Side-chain substitutions in an antibody Fv against a Bacillus MaoC-like protein

The target, a MaoC-like domain-containing protein from Bacillus: MKTIEFIISEADIEAFAHVSGDFNPVHLDQEYAKVHGFPNRISHGLLTMGKVWSVLSSHFLKPNDLPYSYEMKFIAPVFVGDTVTLSINHVGDKWTIKGVCAKKPIINATILIKQ

The starting Fv: VH: QVQLVQSGAEVKKPGSSVKVSCKASGGTFRYLALGWVRQAPGQGLEWVGSVYISYGYTNYARKFQGRVTITADKSSNIAYMELTSLRFEDTAVYYCARLEDAFNFDFGLSYSYFSGVWGQGTTVTVSS VL: QSALTQPPSASGSPGQSVTISCTGTYNDGFGSTAVSWYQQHAGKVPKLMIFETSKRPSGVPDRFSGSKSGNTASLTVSGLQAEDEADYYCSSPADGPYGTVFGGGTKLTVL

Folding the sequences together gives this model.
């Protein structure tokens, strides 16, 4: 089992909003997030998927490794500025990733990678 | 609380352009997204395009890509829809309406829908 | 070209129930999307009746209800009244962020 961490920054959220066209204020505005029951802005789901891929690929994969399936279950919101800790296991092509934030599960992911 | 007031009726010739305005008032505009919907006489509702005012993000229906430009003036809270190369079939009432943001947590994705806040409509007539 | 299919017309007598359908044309993910319904009286702006498939805005009578099963959404009007005579449109998200598609509309006649 391997572990690695990342943070979703304010800059990440802003950049992803512009790239994706997703300007929902639940991601961008703290007061709006609070009114809607969240203590802080939440990450876009696809941004979280992109961060997981970024840390997985940079730490454990080679340029010739080719993903062909990526599935994520969203268990709880990922808040801007919080540290996400990933636990990573792999058997054959199947990479299983569990994400926690302050000991609470936030995502589970399965990525199939041909090496 | 938010009100949308549109510019007045227009009569245009084929091949010309029209620019319709939509002024938002009476509310907070940090999160304002507006869409343009048209309705030809006796026909249904048809989405033309949308703008997220504070970020200037636009999305146009494929049918209008290349003929429509939607802009916004953040300081005055006015959005504009310009349609060029007008044809007889562009004769319609053009509405602006507020889009509400929604979030599908299961997929981690945003979506939007037209709220109950609509402008009064602007009649554009294309005739020779 | 995304399309939502509605019957062109529907009718009922006062006090009856009428259901208007809205069906996605292809395997385009319509079954996973939220649906909105709009009422439009002649010469008037559209009015939001249902959002998020089944929720009513404040001020919309509870005799208007929405549901969805598979690729078909439904608007049900119970206790039909003369004032319910109008055109009804469904819509869903489409064509990217802040994009929308409308159904062709259903003219509801109260007999």
């Amino acid at each position: 089992m391997k572990t690695i961490e990342f943070i979703i920054s304010e800059a990440d959220i802003e950049a992803f909003a512009h790239v994706s066209g997703d300007f929902n204020p639940v991601h961008l505005d703290q007061e709006y997030a609070k009114v809607h029951g969240f203590p802080n802005r939440i990450s876009h789901g696809l941004l979280t998927m992109g961060k997981v891929w970024s840390v997985l690929s940079s730490h454990f994969l080679k340029p010739n490794d080719l993903p062909y399936s990526y599935e994520m279950k969203f268990i709880a919101p990922v808040f801007v500025g919080d540290t996400v800790t990933l636990s990573i296991n792999h058997v054959g092509d199947k990479w299983t990733i569990k994400g926690v934030c302050a000991k609470k599960p936030i995502i589970n992911a399965t990525i199939l990678i041909k090496q | 609380q938010v009100q949308l007031v549109q510019s007045g009726a227009e009569v245009k010739k084929p091949g010309s352009s029209v620019k319709v305005s939509c002024k938002a008032s009476g509310g907070t505009f940090r999160y304002l997204a507006l869409g343009w919907v048209r309705q030809a006489p006796g026909q249904g509702l048809e989405w033309v395009g949308s703008v997220y005012i504070s970020y200037g993000y636009t999305n146009y229906a494929r049918k209008f890509q290349g003929r429509v430009t939607i802009t916004a003036d953040k300081s005055s809270n006015i959005a504009y829809m310009e349609l060029t190369s007008l044809r007889f079939e562009d004769t319609a009432v053009y509405y602006c309406a507020r889009l509400e943001d929604a979030f599908n947590f299961d997929f981690g994705l945003s979506y939007s829908y037209f709220s109950g806040v609509w402008g009064q409509g602007t009649t554009v007539t294309v005739s020779s | 070209q995304s399309a939502l299919t509605q019957p062109p017309s529907a009718s009922g007598s006062p006090g009856q129930s009428v259901t208007i359908s809205c069906t996605g044309t292809y395997n385009d993910g319509f079954g996973s999307t939220a649906v909105s319904w709009y009422q439009q009286h002649a010469g008037k702006v559209p009015k939001l009746m249902i959002f998020e498939t089944s929720k009513r805005p404040s001020g919309v009578p509870d005799r208007f209800s929405g549901s969805k099963s598979g690729n078909t959404a439904s608007l049900t009007v119970s206790g039909l009244q003369a004032e319910d005579e109008a055109d009804y449109y469904c819509s869903s998200p489409a064509d990217g962020p802040y994009g929308t598609v409308f159904g062709g509309g259903t003219k509801l006649t109260v007999l």

Numbering runs sequentially along each chain, and binder residues are marked VH or VL. The site comprises the target's Gly21–Asn24 loop, the helical residues after it, the Ile42–Leu46 stretch and a largely nonpolar patch at Phe74–Pro77. VH makes most of the starting contacts, many through CDR-H3. All structures and binding effects here come from computation, not from laboratory measurement.

Problem. VH Phe105 rests on target Phe74–Pro77, and VH Asp106 grazes Phe74. Estimate whether VH Phe105Leu/Asp106Val improves, impairs or maintains binding.

Solution. It likely impairs binding greatly, and the starting Fv remains the working design. No reliable bound structure emerges. Leucine may cover the patch less well, or the lost carboxylate may matter.

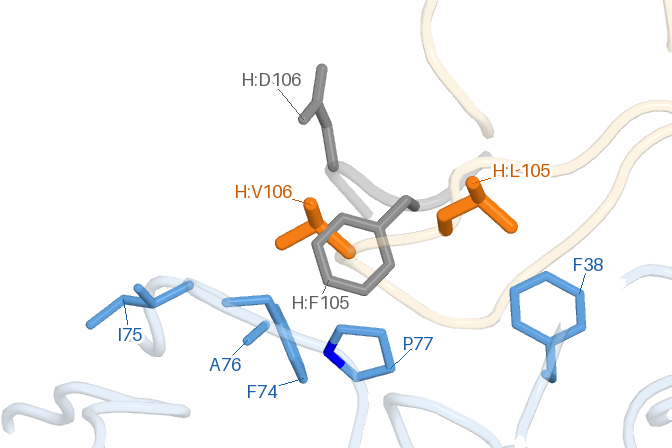
VH Phe105Leu/Asp106Val near target Phe74–Pro77, with old side chains gray, new ones orange and target residues blue. In every panel, a dashed line is a polar contact in that particular model; the description keeps to bonds found in a majority of the models.

Problem. VH Asp101 lies against target Asn24 and Pro25, and VH Phe103 against His27 and Ile42. Following VH Asp101Phe/Phe103Tyr, how does predicted binding compare with the working design?

Solution. It is far better, and this variant becomes the working design. Both positions keep their partners, while VH Tyr103 adds a hydrogen bond to the target Gly45 backbone. VL Tyr98 now bonds to target Asp22 and the Asn24 backbone. A ring plausibly suits proline better than a partly buried charge does, though neither substitution is tested alone.

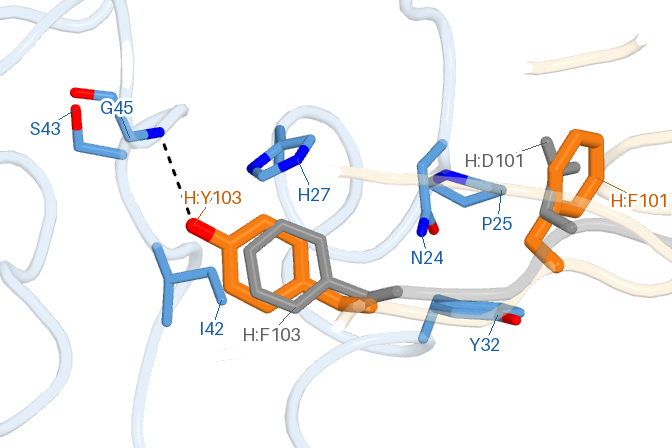
VH Asp101Phe/Phe103Tyr with target Asn24, Pro25, His27, Ile42 and Gly45.

Problem. VH Ser54 has no lasting target contact, and VH Phe105 now sits on target Pro77. Is VH Ser54Lys/Phe105Trp predicted to be deleterious?

Solution. Yes, and the variant is dropped. The lysine finds no stable partner, while the tryptophan touches target Ala76 and Pro77. These contacts do not explain the loss.

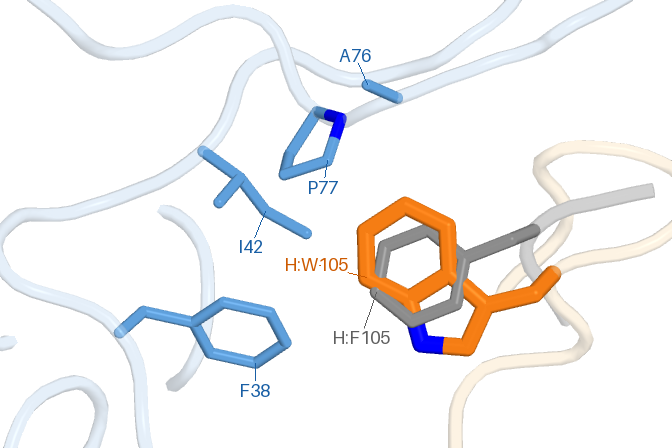
VH Phe105Trp with target Phe38, Ile42, Ala76 and Pro77.

Problem. VH Tyr52 leans on target Phe23 and hydrogen-bonds to its backbone, while the VH Ala102 backbone bonds to target Asn24. Estimate the effect of VH Tyr52Thr/Ala102Gly.

Solution. It likely improves binding, and both substitutions are kept. Threonine still touches Phe23, without the hydrogen bond, and glycine retains the bond to Asn24. The contacts offer no clear cause, though smaller residues may ease the fit.

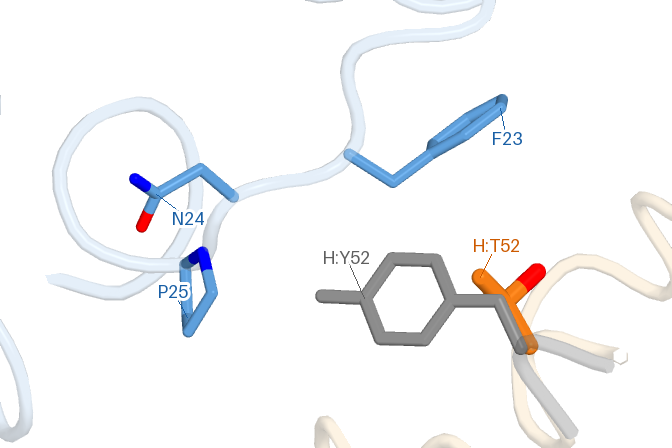
VH Tyr52Thr with target Phe23, Asn24 and Pro25.

Problem. VH Asp106 skims target Phe74, and VH Gly108 pairs backbone to backbone with target Gly45. Following VH Asp106Pro/Gly108Arg, how does modelled binding compare?

Solution. It is far worse, so the working design stands. Proline settles against Phe74, but arginine holds no contact. VH Tyr103 also loses its bond to Gly45, while gaining contact with target Val26. A close backbone approach may leave no room for arginine, and proline may distort the loop.

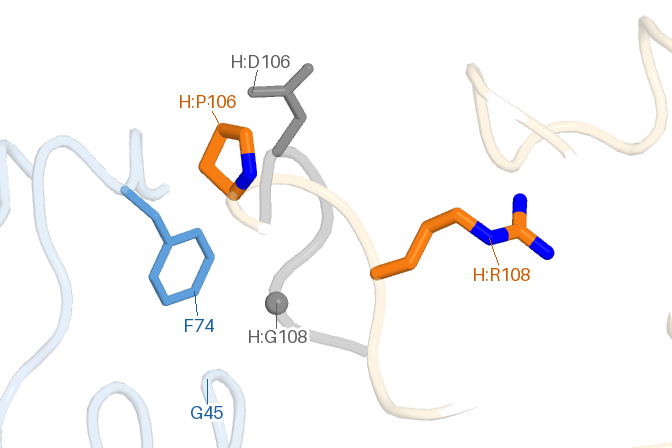
VH Asp106Pro/Gly108Arg with target Gly45 and Phe74.

Problem. VH Phe101 covers target Asn24 and Pro25, while VH Tyr103 meets His27 and Ile42 and bonds to Gly45. Is VH Phe101Gly/Tyr103Phe expected to be deleterious?

Solution. Yes, severely, and it is discarded. The complex cannot be modelled with confidence. Removing both the ring at 101 and the hydroxyl at 103 probably costs packing and a hydrogen bond together.

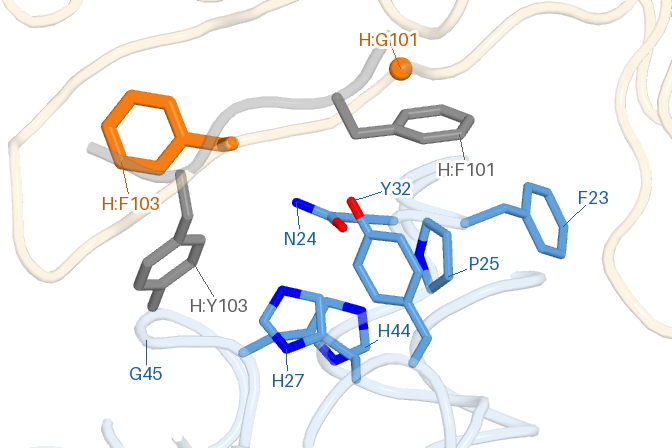
VH Phe101Gly/Tyr103Phe with target Asn24, Pro25, His27 and Gly45.

Problem. VH Arg30 forms salt bridges with target Asp29 and Glu31, and VH Tyr55 touches Phe23 and Leu28. Estimate how VH Arg30Thr/Tyr55Phe affects binding.

Solution. It likely maintains binding, and the working design is unchanged. The salt bridges vanish, and the phenylalanine keeps only Phe23. VH Tyr31 trades target Tyr32 for Leu28. The charge pairs may be worth little because water competes for them.

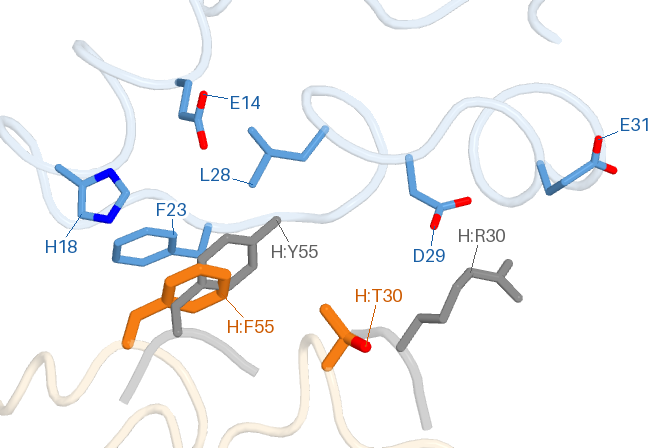
VH Arg30Thr/Tyr55Phe with target Phe23, Leu28, Asp29 and Glu31.

Problem. VH Phe101 lies over target Asn24 and Pro25, and VH Ser110 hydrogen-bonds to Asp22, Asn24 and His27. Following VH Phe101Leu/Ser110His, how does the binder compare?

Solution. It is predicted to bind much worse and is set aside. No dependable binding mode is found. Histidine is probably too bulky for the serine's polar niche, and leucine lacks the ring's flat face. Either could be responsible.

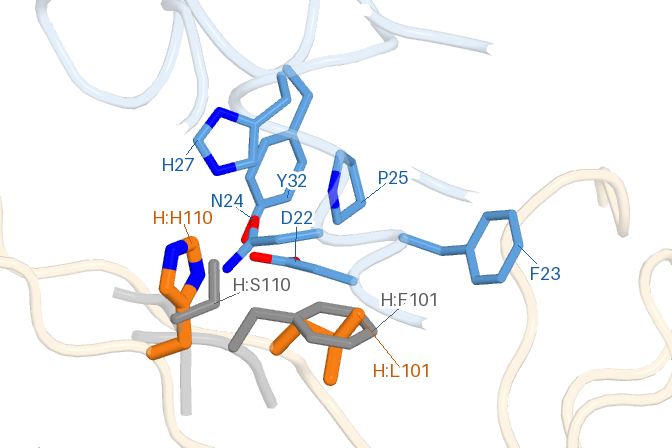
VH Phe101Leu/Ser110His with target Asp22, Asn24, Pro25 and His27.

Problem. VH Phe101 contacts target Asn24 and Pro25, and the VH Gly102 backbone bonds to Asn24. Is VH Phe101Gly/Gly102Ser deleterious in the model?

Solution. Yes, strongly, so it is not adopted. Serine keeps the backbone bond, but glycine at 101 only brushes target Asn24 and Tyr32. VH Arg30 loses its salt bridge to Asp29, and VH Tyr103 its bond to Gly45. Every variant that replaces VH Phe101 fares badly, suggesting that its ring steadies the interface.

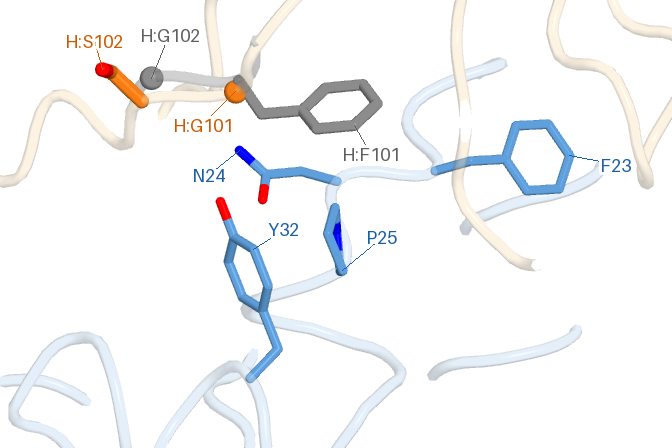
VH Phe101Gly/Gly102Ser with target Asn24, Pro25 and Tyr32.

Problem. VH Tyr57 spans target Gly21 and Phe23, and VL Tyr98 now bonds to the Phe23 backbone. Estimate the effect of VH Tyr57Val/VL Tyr98Ala.

Solution. It likely maintains binding, so the working design stays. Valine keeps Phe23, while alanine has no persistent contact. Neither tyrosine appears essential.

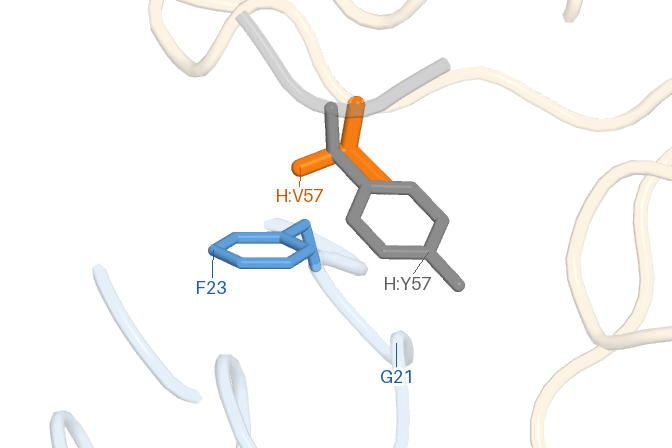
VH Tyr57Val with target Gly21 and Phe23.

Problem. VH Leu109 rests on target Leu46, and VL Tyr98 bonds to the target Phe23 backbone. Following VH Leu109Phe/VL Tyr98Arg, how does computed binding compare?

Solution. It is worse, and the variant is dropped. Phenylalanine loses Leu46, and arginine lies against target Gly21. Since the previous variant tolerates losing VL Tyr98, the likelier causes are the lost leucine pairing or the arginine's bulk and charge.

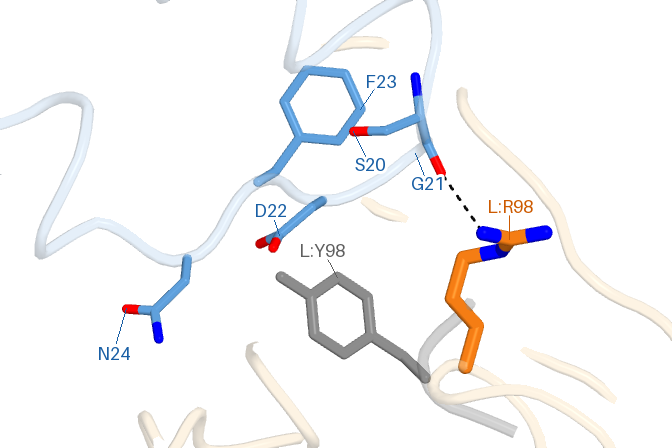
VL Tyr98Arg with target Ser20–Asn24.

Problem. VH Phe107 just reaches target Phe74, and VL Tyr98 has its bond to the target Phe23 backbone. Is VH Phe107Leu/VL Tyr98Asn predicted to be deleterious?

Solution. No, it is advantageous, and this becomes the working design. Leucine also only grazes Phe74, and asparagine makes no lasting contact. The contacts leave the gain unexplained.

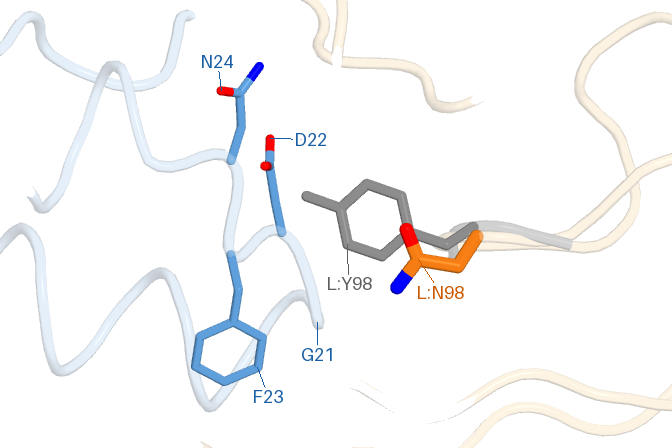
VL Tyr98Asn with target Gly21–Asn24.

Problem. VH Leu107 lightly touches target Phe74, and VL Pro97 sits on target Gly21. Estimate how VH Leu107Tyr/VL Pro97Tyr affects binding.

Solution. It likely impairs binding and is not kept. VH Tyr107 remains marginal to Phe74, while VL Tyr97 reaches both Gly21 and Asp22. The added contact may not repay the loss of proline's rigidity, or a ring at 107 may fit poorly.

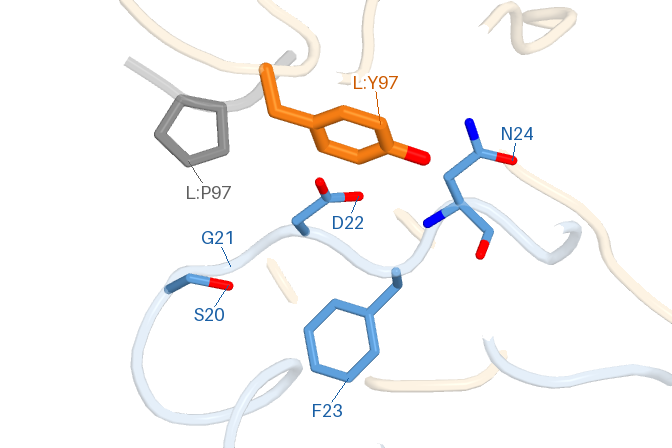
VL Pro97Tyr with target Ser20–Asn24.

Problem. VH Tyr57 lies on target Gly21 and Phe23, and VH Asp106 brushes Phe74. Following VH Tyr57Val/Asp106Met, how does predicted binding compare?

Solution. It is far worse, and the working design stands. Valine keeps Phe23, and methionine scarcely meets Phe74. VH Thr52 loses Phe23, while VH Tyr103 gains a bond to the target Ser43 backbone. VH Tyr57Val is tolerated in an earlier pairing, so suspicion falls on losing VH Asp106, which may support the loop's shape.

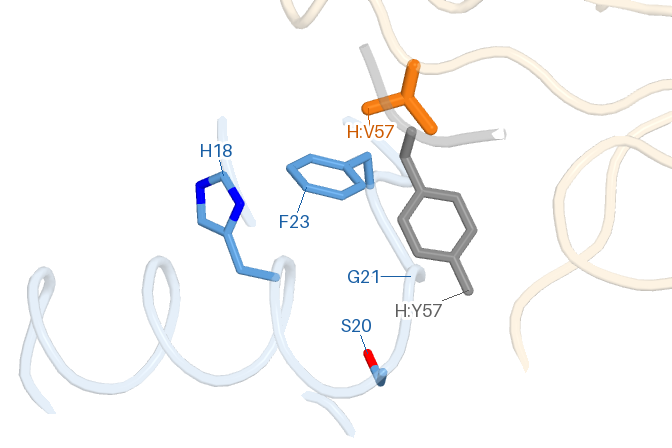
VH Tyr57Val with target His18, Ser20, Gly21 and Phe23.

The best design carries VH Tyr52Thr/Asp101Phe/Ala102Gly/Phe103Tyr/Phe107Leu and VL Tyr98Asn. It has a confidently modelled interface and is predicted to bind far better than the start.

Its sequence: VH: QVQLVQSGAEVKKPGSSVKVSCKASGGTFRYLALGWVRQAPGQGLEWVGSVTISYGYTNYARKFQGRVTITADKSSNIAYMELTSLRFEDTAVYYCARLEFGYNFDLGLSYSYFSGVWGQGTTVTVSS VL: QSALTQPPSASGSPGQSVTISCTGTYNDGFGSTAVSWYQQHAGKVPKLMIFETSKRPSGVPDRFSGSKSGNTASLTVSGLQAEDEADYYCSSPADGPNGTVFGGGTKLTVL

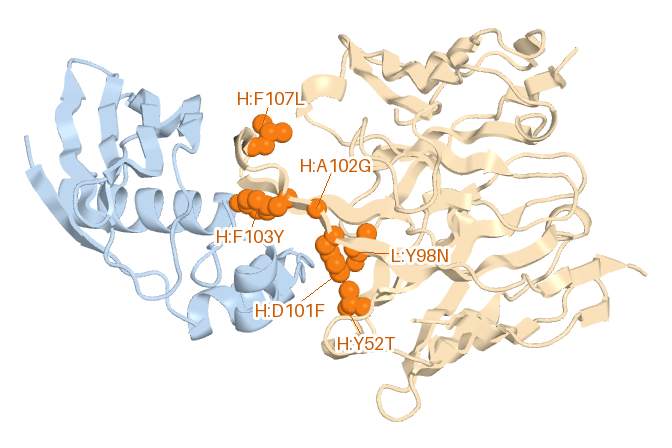
The final complex, with the target pale blue, the binder pale orange and side chains that differ from the start as orange spheres.

The predictions favor a CDR-H3 that combines aromatic packing with small residues at close approaches, although paired substitutions leave each position's share uncertain. They favor VH Phe101 over target Asn24 and Pro25, VH Tyr103 against His27 and Ile42, VH Phe105 on Phe74–Pro77 and VH Leu109 on Leu46. The tyrosine's bond to Gly45 is absent from the final model, so it may not be essential. Small residues suit VH Gly102 and Gly108, which bond through their backbones, and VH Ser110, whose hydroxyl fits among target Asp22, Asn24 and His27.

Around target Gly21 and Phe23, compact residues such as VH Thr52, VL Pro97 and VL Asn98 serve well, and VH positions 30, 55 and 57 appear tolerant. The predictions argue against removing the ring at VH 101, resizing VH Phe105, adding bulk at VH 107–110, or making VH Asp106 nonpolar, however little it touches the target.